# A minibinder against the strand and helix surface of YbgC

The surface covered by this binder consisted of a β-strand, a neighbouring helix and nearby loops on the acyl-CoA thioester hydrolase YbgC from Aeromonadales. All structures and effects on binding described here were computed, and none was measured.

Target sequence: MSFTINARVYYEDTDAGGIVYHANYLKFTERARTDWLRQLDISQDKMLKEGVGFVISRINARFIKSARLDDMLTISCIPVRVRRVGISFFQQIFNDSGELLFEMECDIAYLDLKKGLPMRMDGPAMDFALSQVPADISDMRVK

Starting minibinder, 69 residues: MRIRITLKGGQLRIEVFFFFSAKSVKEMILLESDKKKDKDKDSDEHEYEFDKYFTDGQLIDLVERLLRH

The predicted pose of the binder on its target:
Amino acid sequence: MSFTINARVYYEDTDAGGIVYHANYLKFTERARTDWLRQLDISQDKMLKEGVGFVISRINARFIKSARLDDMLTISCIPVRVRRVGISFFQQIFNDSGELLFEMECDIAYLDLKKGLPMRMDGPAMDFALSQVPADISDMRVK
Amino acid sequence: MRIRITLKGGQLRIEVFFFFSAKSVKEMILLESDKKKDKDKDSDEHEYEFDKYFTDGQLIDLVERLLRH
Repeated sequence: MSFTINARVYYEDTDAGGIVYHANYLKFTERARTDWLRQLDISQDKMLKEGVGFVISRINARFIKSARLDDMLTISCIPVRVRRVGISFFQQIFNDSGELLFEMECDIAYLDLKKGLPMRMDGPAMDFALSQVPADISDMRVK
Repeated sequence: MRIRITLKGGQLRIEVFFFFSAKSVKEMILLESDKKKDKDKDSDEHEYEFDKYFTDGQLIDLVERLLRH
């Protein structure tokens, strides 16, 4: 079972025709990554005070079908590769009919933001992240 | 950091290159509005430089502003 969050499409997410702005798909998937990363129990206080954090290094995404005002979306967040200094995710967005709307590969790196140097996740964070990688990831690529 | 954004045929690609120099978002917008449009009006690729690193959410906010133009 994949990690997911839900989001309702509100008027603020749409253009005048009630169609979700392309950028909002990126915002929905960012929320899912944020919630997923919270499970690593990496102190948010340390990240804010010491200028460390996760930085996107690559996105490859496909806009498949439009989301509309008042749709209830399901946003998945699946880690597909885990290293001590970063995580690669595969993410998809579905409407409440189960139709695929958006898919994305996203690589993030854990950095000291002041120095631009990689930081290593601790052992417990690594153990958790690795435990969440699916056994078969062959279909987890942006087509 | 340098950011390359390509939007073509319903596909979005963002590539981030970590390095020591960058330009501000304000300067980037001015460059895009003046010279890039004239030279690259058929191009789906844009590059931006910044003198800092953005967290995940900060990068998404930046990209959102760029895509809405």

In the starting model, the binder's second strand and the loop before it formed backbone hydrogen bonds with target S57, I59, A61 and F63. Its second helix lay against target A23, L26, K27 and E30. Each variant was compared with the parent sequence, meaning the best design up to that point, and only a superior variant passed its replacements on.

## The paired strand and nearby loops

The first variant combined L12V with F18H. Binder L12, in the strand, had rested against target L26 and F63, and loop residue F18 against target V55, S57 and L111. The variant was far inferior by the score and could not be placed reliably on the target. A shorter side chain and a more polar ring probably both reduced hydrophobic burial, although their effects were not separated.

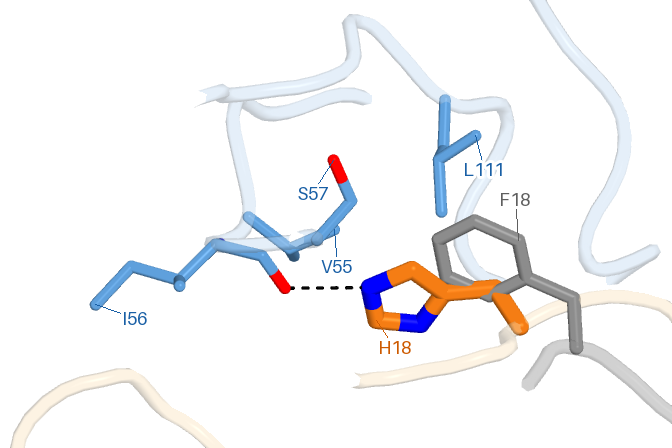
Binder F18H is shown with the old side chain in gray, the new one in orange and target V55, I56, S57 and L111 in blue. These views use one predicted model apiece and draw its polar contacts as dashes; the description keeps to bonds found in a majority of the models.

R13Y and I14L altered adjacent strand residues. R13 had only grazed target I59 and N60, whereas I14 met target I59 through both backbone and side chain. By the score this pair was far inferior, and no dependable complex emerged. Leucine lacks the β-branching that favors strands, which offered one possible explanation.

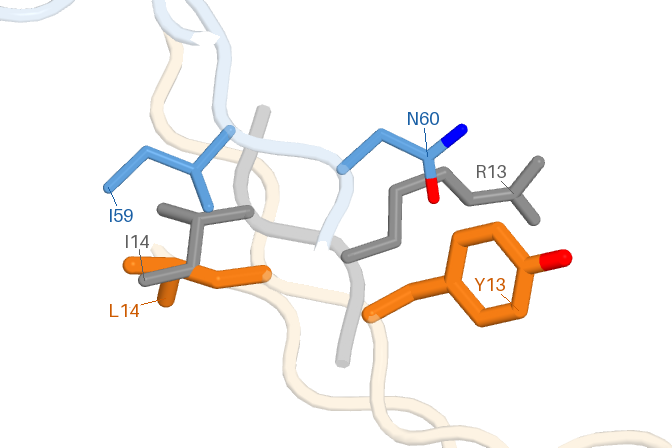
R13Y and I14L are overlaid on the parent's pose beside target I59 and N60.

I14V alone shortened the side chain lying against target I59. The score was essentially unchanged. Valine kept the backbone hydrogen bond and the packing, suggesting that a smaller β-branched residue sufficed. Elsewhere, binder F20 gained contact with target P118.

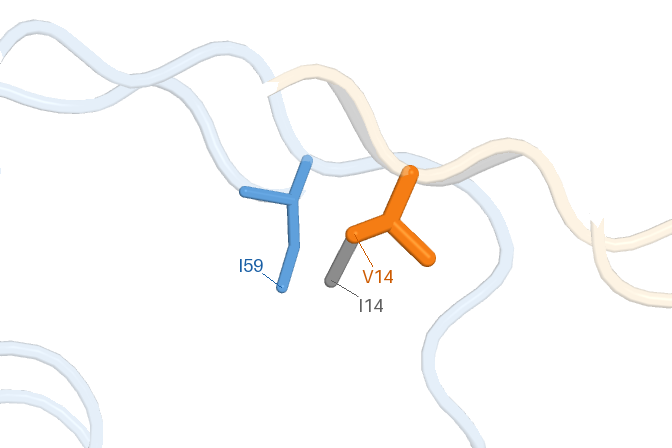
I14V is shown against target I59.

Y53V removed an aromatic ring from a binder loop, where it had touched target L113 and G116. This variant was superior by the score and became the parent sequence. V53 lay against target V55 instead, and binder F20 reached target P118. The compact side chain may have let the loop settle more closely against the target strand.

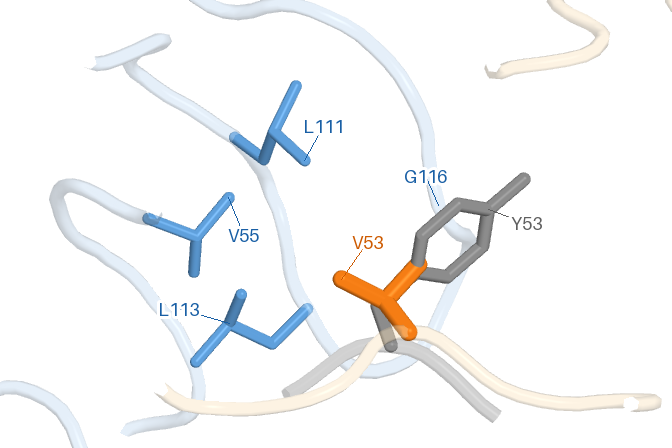
Y53V appears among target V55, L111, L113 and G116.

R13N replaced the strand arginine that brushed target I59 and N60. The variant scored about level with the parent sequence. Asparagine made the same marginal contacts, so the positive charge seemed dispensable.

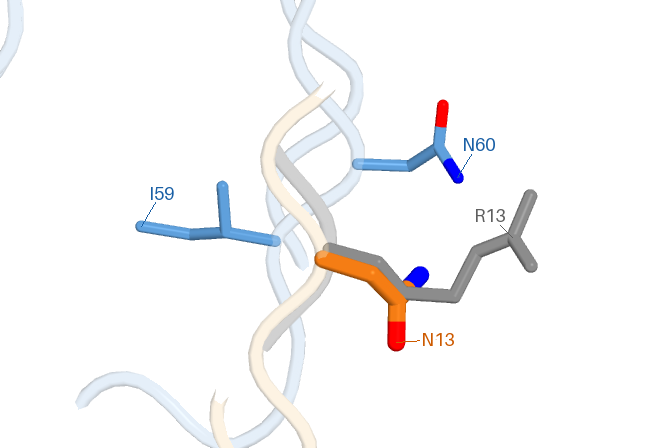
R13N is shown beside target I59 and N60.

G10M was paired with L59V. Loop residue G10 had shared a backbone hydrogen bond with target F63, and helix residue L59 had leaned on target I56. The score hardly moved. Methionine added packing against target F63 and binder L67 met target A23, but valine scarcely reached target I56. Gains and losses may have cancelled.

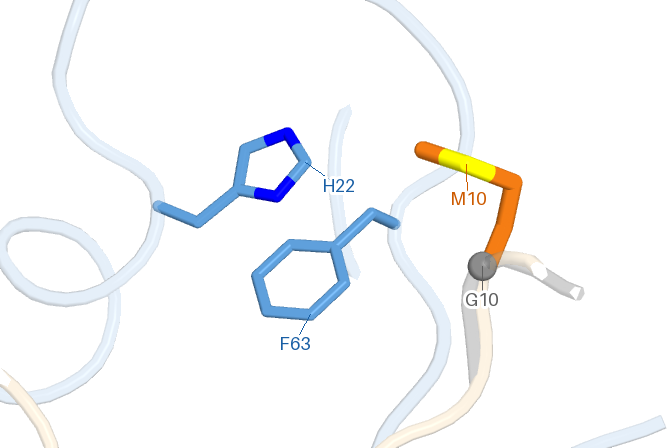
G10M is shown with target H22 and F63.

I14H put a polar ring where the strand isoleucine had covered target I59. The result was far inferior by the score, with no reliable binding arrangement. Since valine had been tolerated, the position appeared to need a hydrophobic, probably β-branched side chain.

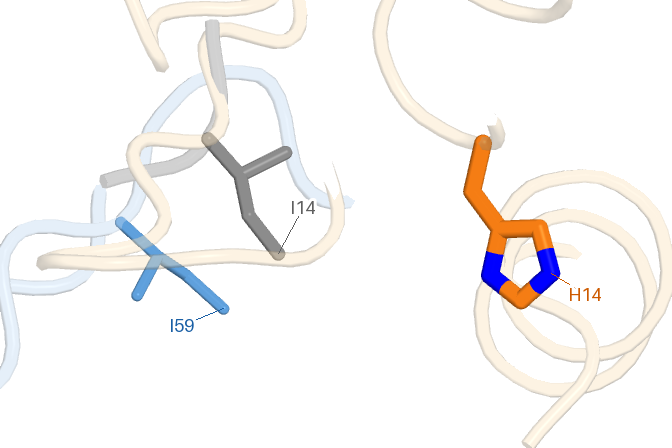
I14H is superimposed on the parent's pose next to target I59.

## The second helix and the strand beside it

D56F and L59F introduced aromatic rings into the binder helix. Both original residues had touched target I56. D56 had also formed a salt bridge with target R33 and a hydrogen bond to the backbone of target I56, while lying near the like charge of target E30. The variant proved far inferior by the score. The binder shifted, bringing F56 against target K27, E30 and I56, and F59 against target L26 and I59. The new packing apparently failed to compensate for the lost polar bonds.

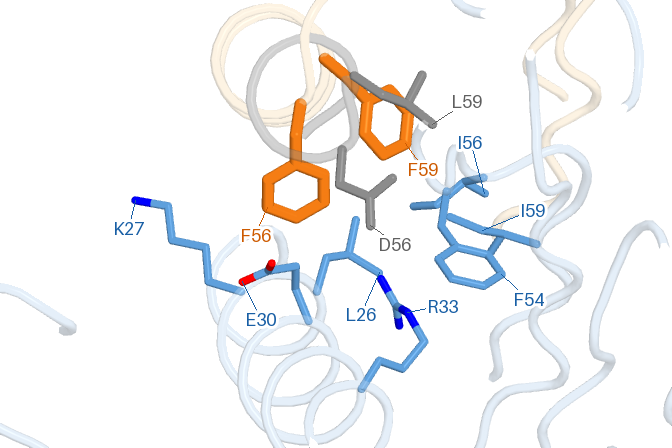
D56F and L59F are shown with target L26, K27, E30, R33, I56 and I59.

R68K changed the residue near the helix end that had rested on target Y21. The score was comparable to that of the parent sequence. Lysine made no lasting target contact, implying that the original one contributed little.

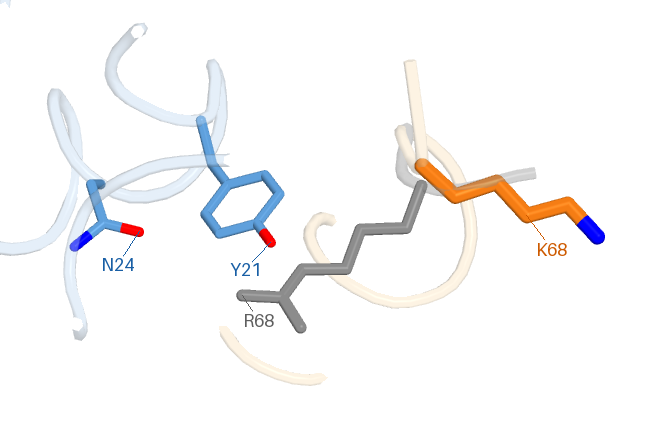
R68K appears near target Y21 and N24.

In the strand, Q11T accompanied V16Y. Q11 had lightly touched target A61, R62 and K143, while V16 had packed and paired backbones with target S57. This combination was far inferior by the score. Threonine grazed target N60, A61 and R62, and tyrosine kept valine's contacts while adding target I56. The contacts did not explain the decline.

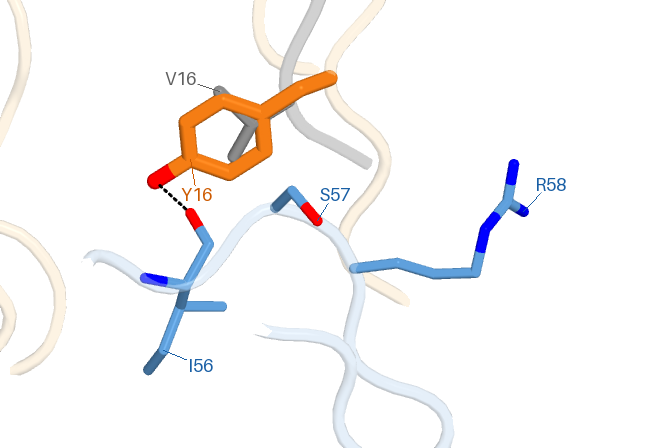
V16Y is shown along target I56, S57 and R58.

L59I and E64H both fell in the helix. L59 had contacted target I56, and E64 had lain against target A23 while forming a salt bridge with target K27. By the score, the variant was inferior. Isoleucine only skimmed target V55 and I56, and histidine touched target Y21 and A23 without the salt bridge. Looser packing or a poorly suited ring could have been responsible.

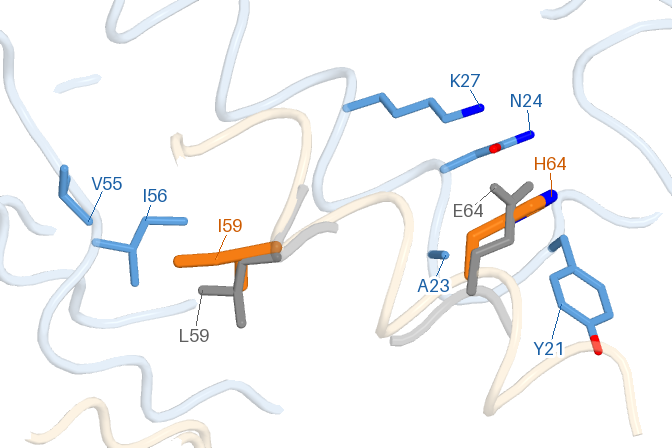
L59I and E64H are shown with target Y21, A23, K27, V55 and I56.

R68S put a small polar residue in place of the arginine on target Y21. It made no appreciable difference to the score. Serine, like lysine, found no steady partner, again suggesting a peripheral position.

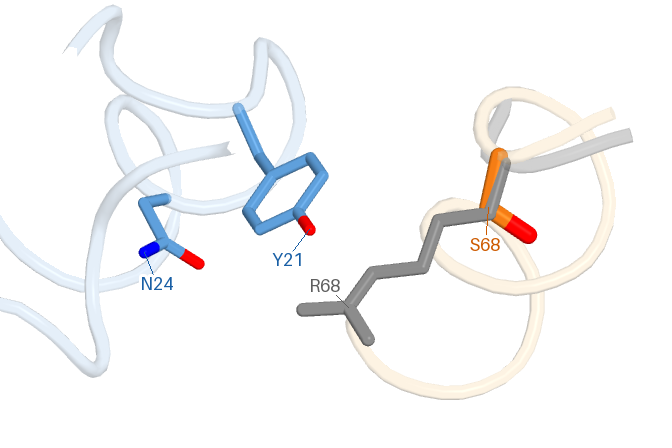
R68S is shown near target Y21 and N24.

L59H and R68Y replaced the helix residues touching target I56 and Y21, respectively. The variant was far inferior by the score, and its placement was uncertain. Given the earlier tolerance at binder position 68, a polar histidine against hydrophobic target I56 was the likelier cause.

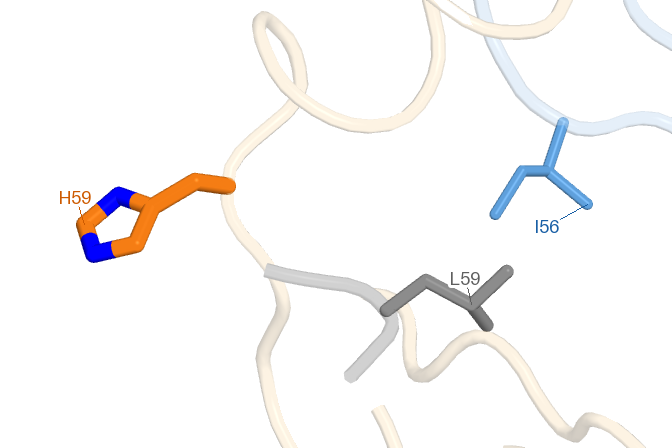
L59H is overlaid on the parent's pose beside target I56.

L7V, in the first strand, was combined with R13W in the second. L7 had contacted target F63, and R13 had barely reached target I59 and N60. The score stayed about the same. Valine lost its contact, while tryptophan packed against target N60 and hydrogen-bonded to it. These changes were perhaps minor, or offset each other.

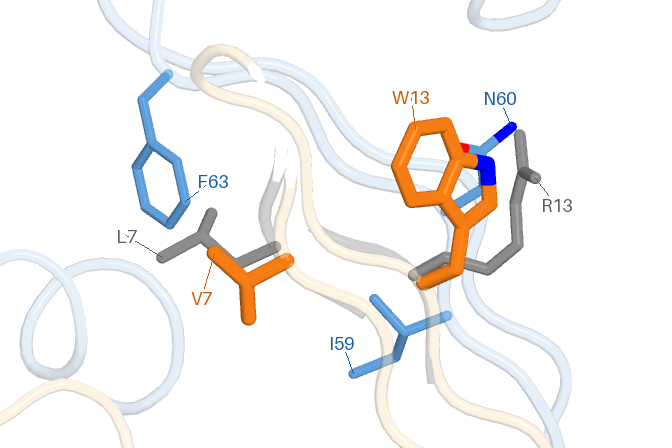
L7V and R13W appear with target I59, N60 and F63.

I14L and D56L placed leucines in both strand and helix. I14 had covered target I59, and D56 had bonded to target R33 and the backbone of target I56. Far inferior by the score, the variant yielded no trustworthy complex. A leucine side chain could make neither polar bond, but I14L had appeared in an earlier failure, so either replacement might have been at fault.

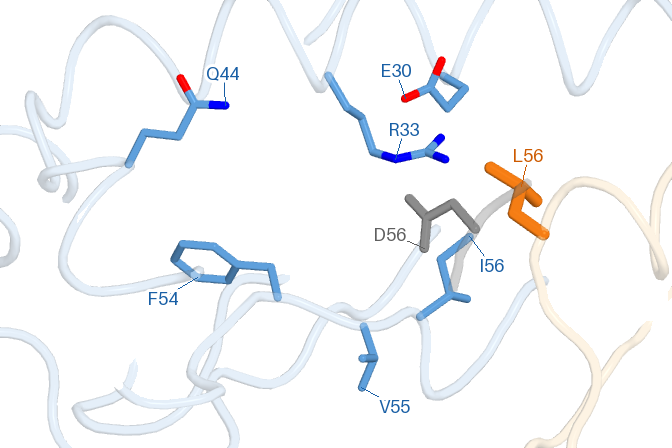
D56L is shown among target E30, R33, F54, V55 and I56.

D56H changed only that aspartate, the partner of target R33 and I56. This variant was also far inferior by the score. Histidine hydrogen-bonded to the backbone of target F54 and lay against target V55 and I56, but the salt bridge was gone. Pairing with target R33 probably outweighed any repulsion from target E30.

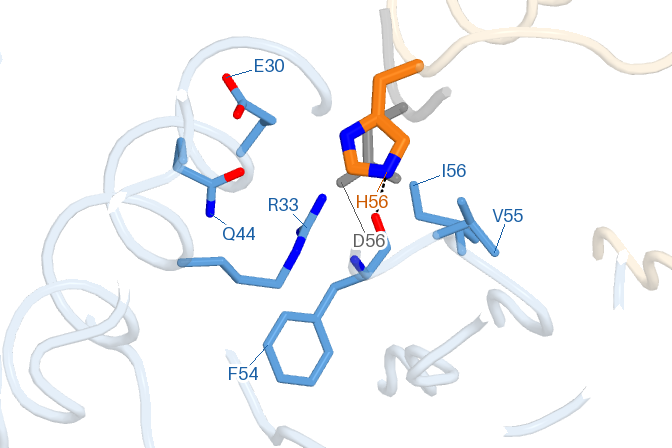
D56H appears with target E30, R33, F54, V55 and I56.

## The strand ends and the helix face

G10N and Q11R altered the entry to the paired strand, where G10 had bonded to the backbone of target F63 and Q11 had brushed target A61, R62 and K143. The pair was superior by the score, and both replacements entered the parent sequence. Asparagine kept the backbone pairing, packed against target F63 and added a hydrogen bond to its backbone. Arginine lay along target R62 and bonded to the backbone of target K143. Together, these contacts seemed to outweigh the closeness of like charges.

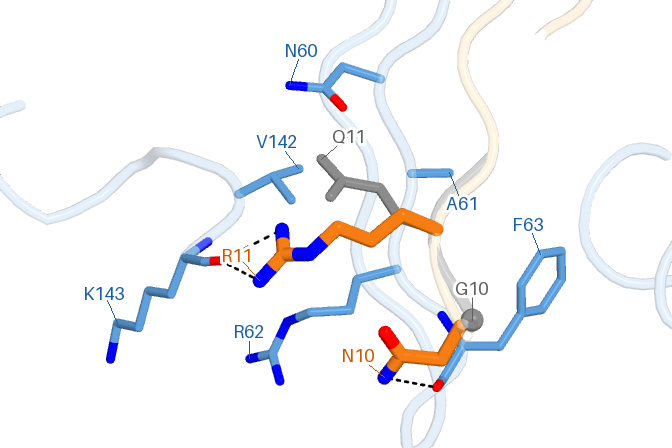
G10N and Q11R are shown with target A61, R62, F63 and K143.

V16N was combined with I60L. Strand residue V16 had met target S57, and helix residue I60 had sat against target L26, K27 and E30. The score placed this variant as far inferior. Both positions kept their partners, asparagine added a bond to the backbone of target I56, and binder L67 gained target A23. However, binder F20 lost target G116 and L117, and binder D56 no longer packed against target E30. Asparagine's low strand propensity or leucine's different shape may have disturbed the fit.

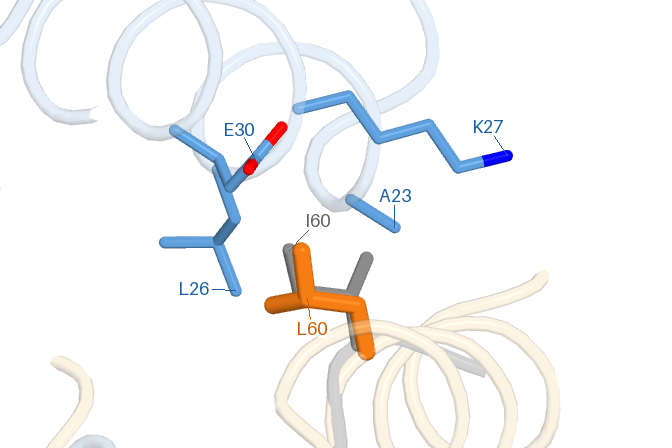
I60L is shown against target A23, L26, K27 and E30.

L30G came with E64D. Loop residue L30 had no persistent target contact, whereas helix residue E64 had engaged target A23 and K27. This variant was superior by the score, and both replacements were kept. Glycine likewise made no steady contact, and aspartate retained target A23 but lost the salt bridge to target K27. That bridge thus appeared dispensable, though the contacts did not account for the gain.

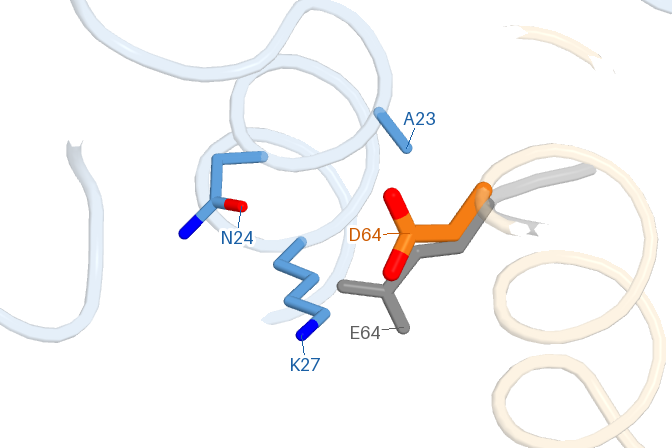
E64D appears beside target A23, N24 and K27.

## The whole interface

The best design carried G10N, Q11R, L30G, Y53V and E64D. It was far superior to the starting design by the score, and its interface was predicted with confidence.

Final sequence: MRIRITLKGNRLRIEVFFFFSAKSVKEMIGLESDKKKDKDKDSDEHEYEFDKVFTDGQLIDLVDRLLRH

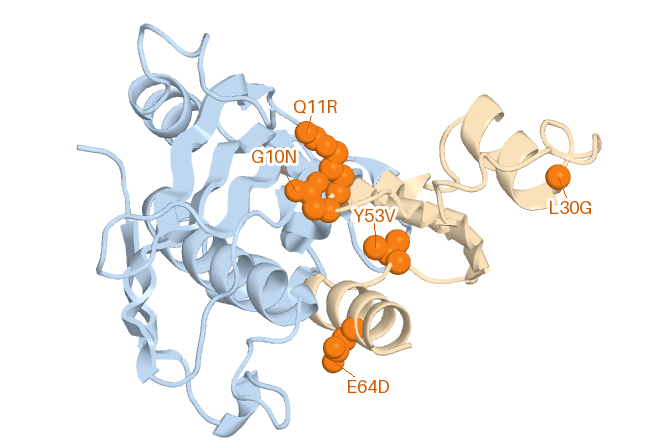
The final complex is shown with the target in pale blue, the binder in pale orange and the side chains changed from the start as orange spheres.

The predictions favored a binder strand paired with the target backbone from S57 to F63, carrying hydrophobic L12 and V16 and either isoleucine or valine at position 14. At its entry, they preferred N10 and R11, tested only together, both of which hydrogen-bonded to the target backbone. In the binder loops, aromatic F18 and F20 covered largely hydrophobic patches, and valine was preferred to tyrosine at position 53. On the binder helix, the favored arrangement had D56 paired with target R33, aliphatic residues at 59 and 60, and a short aspartate at 64, tested only alongside L30G.

Binder positions 13 and 68 tolerated varied side chains. The predictions disfavored histidine at 14 or 56 most clearly. With less certainty, because the replacements came in pairs, they also argued against shortening L12, replacing V16 or F18, and putting leucine at 14 or a ring at 59.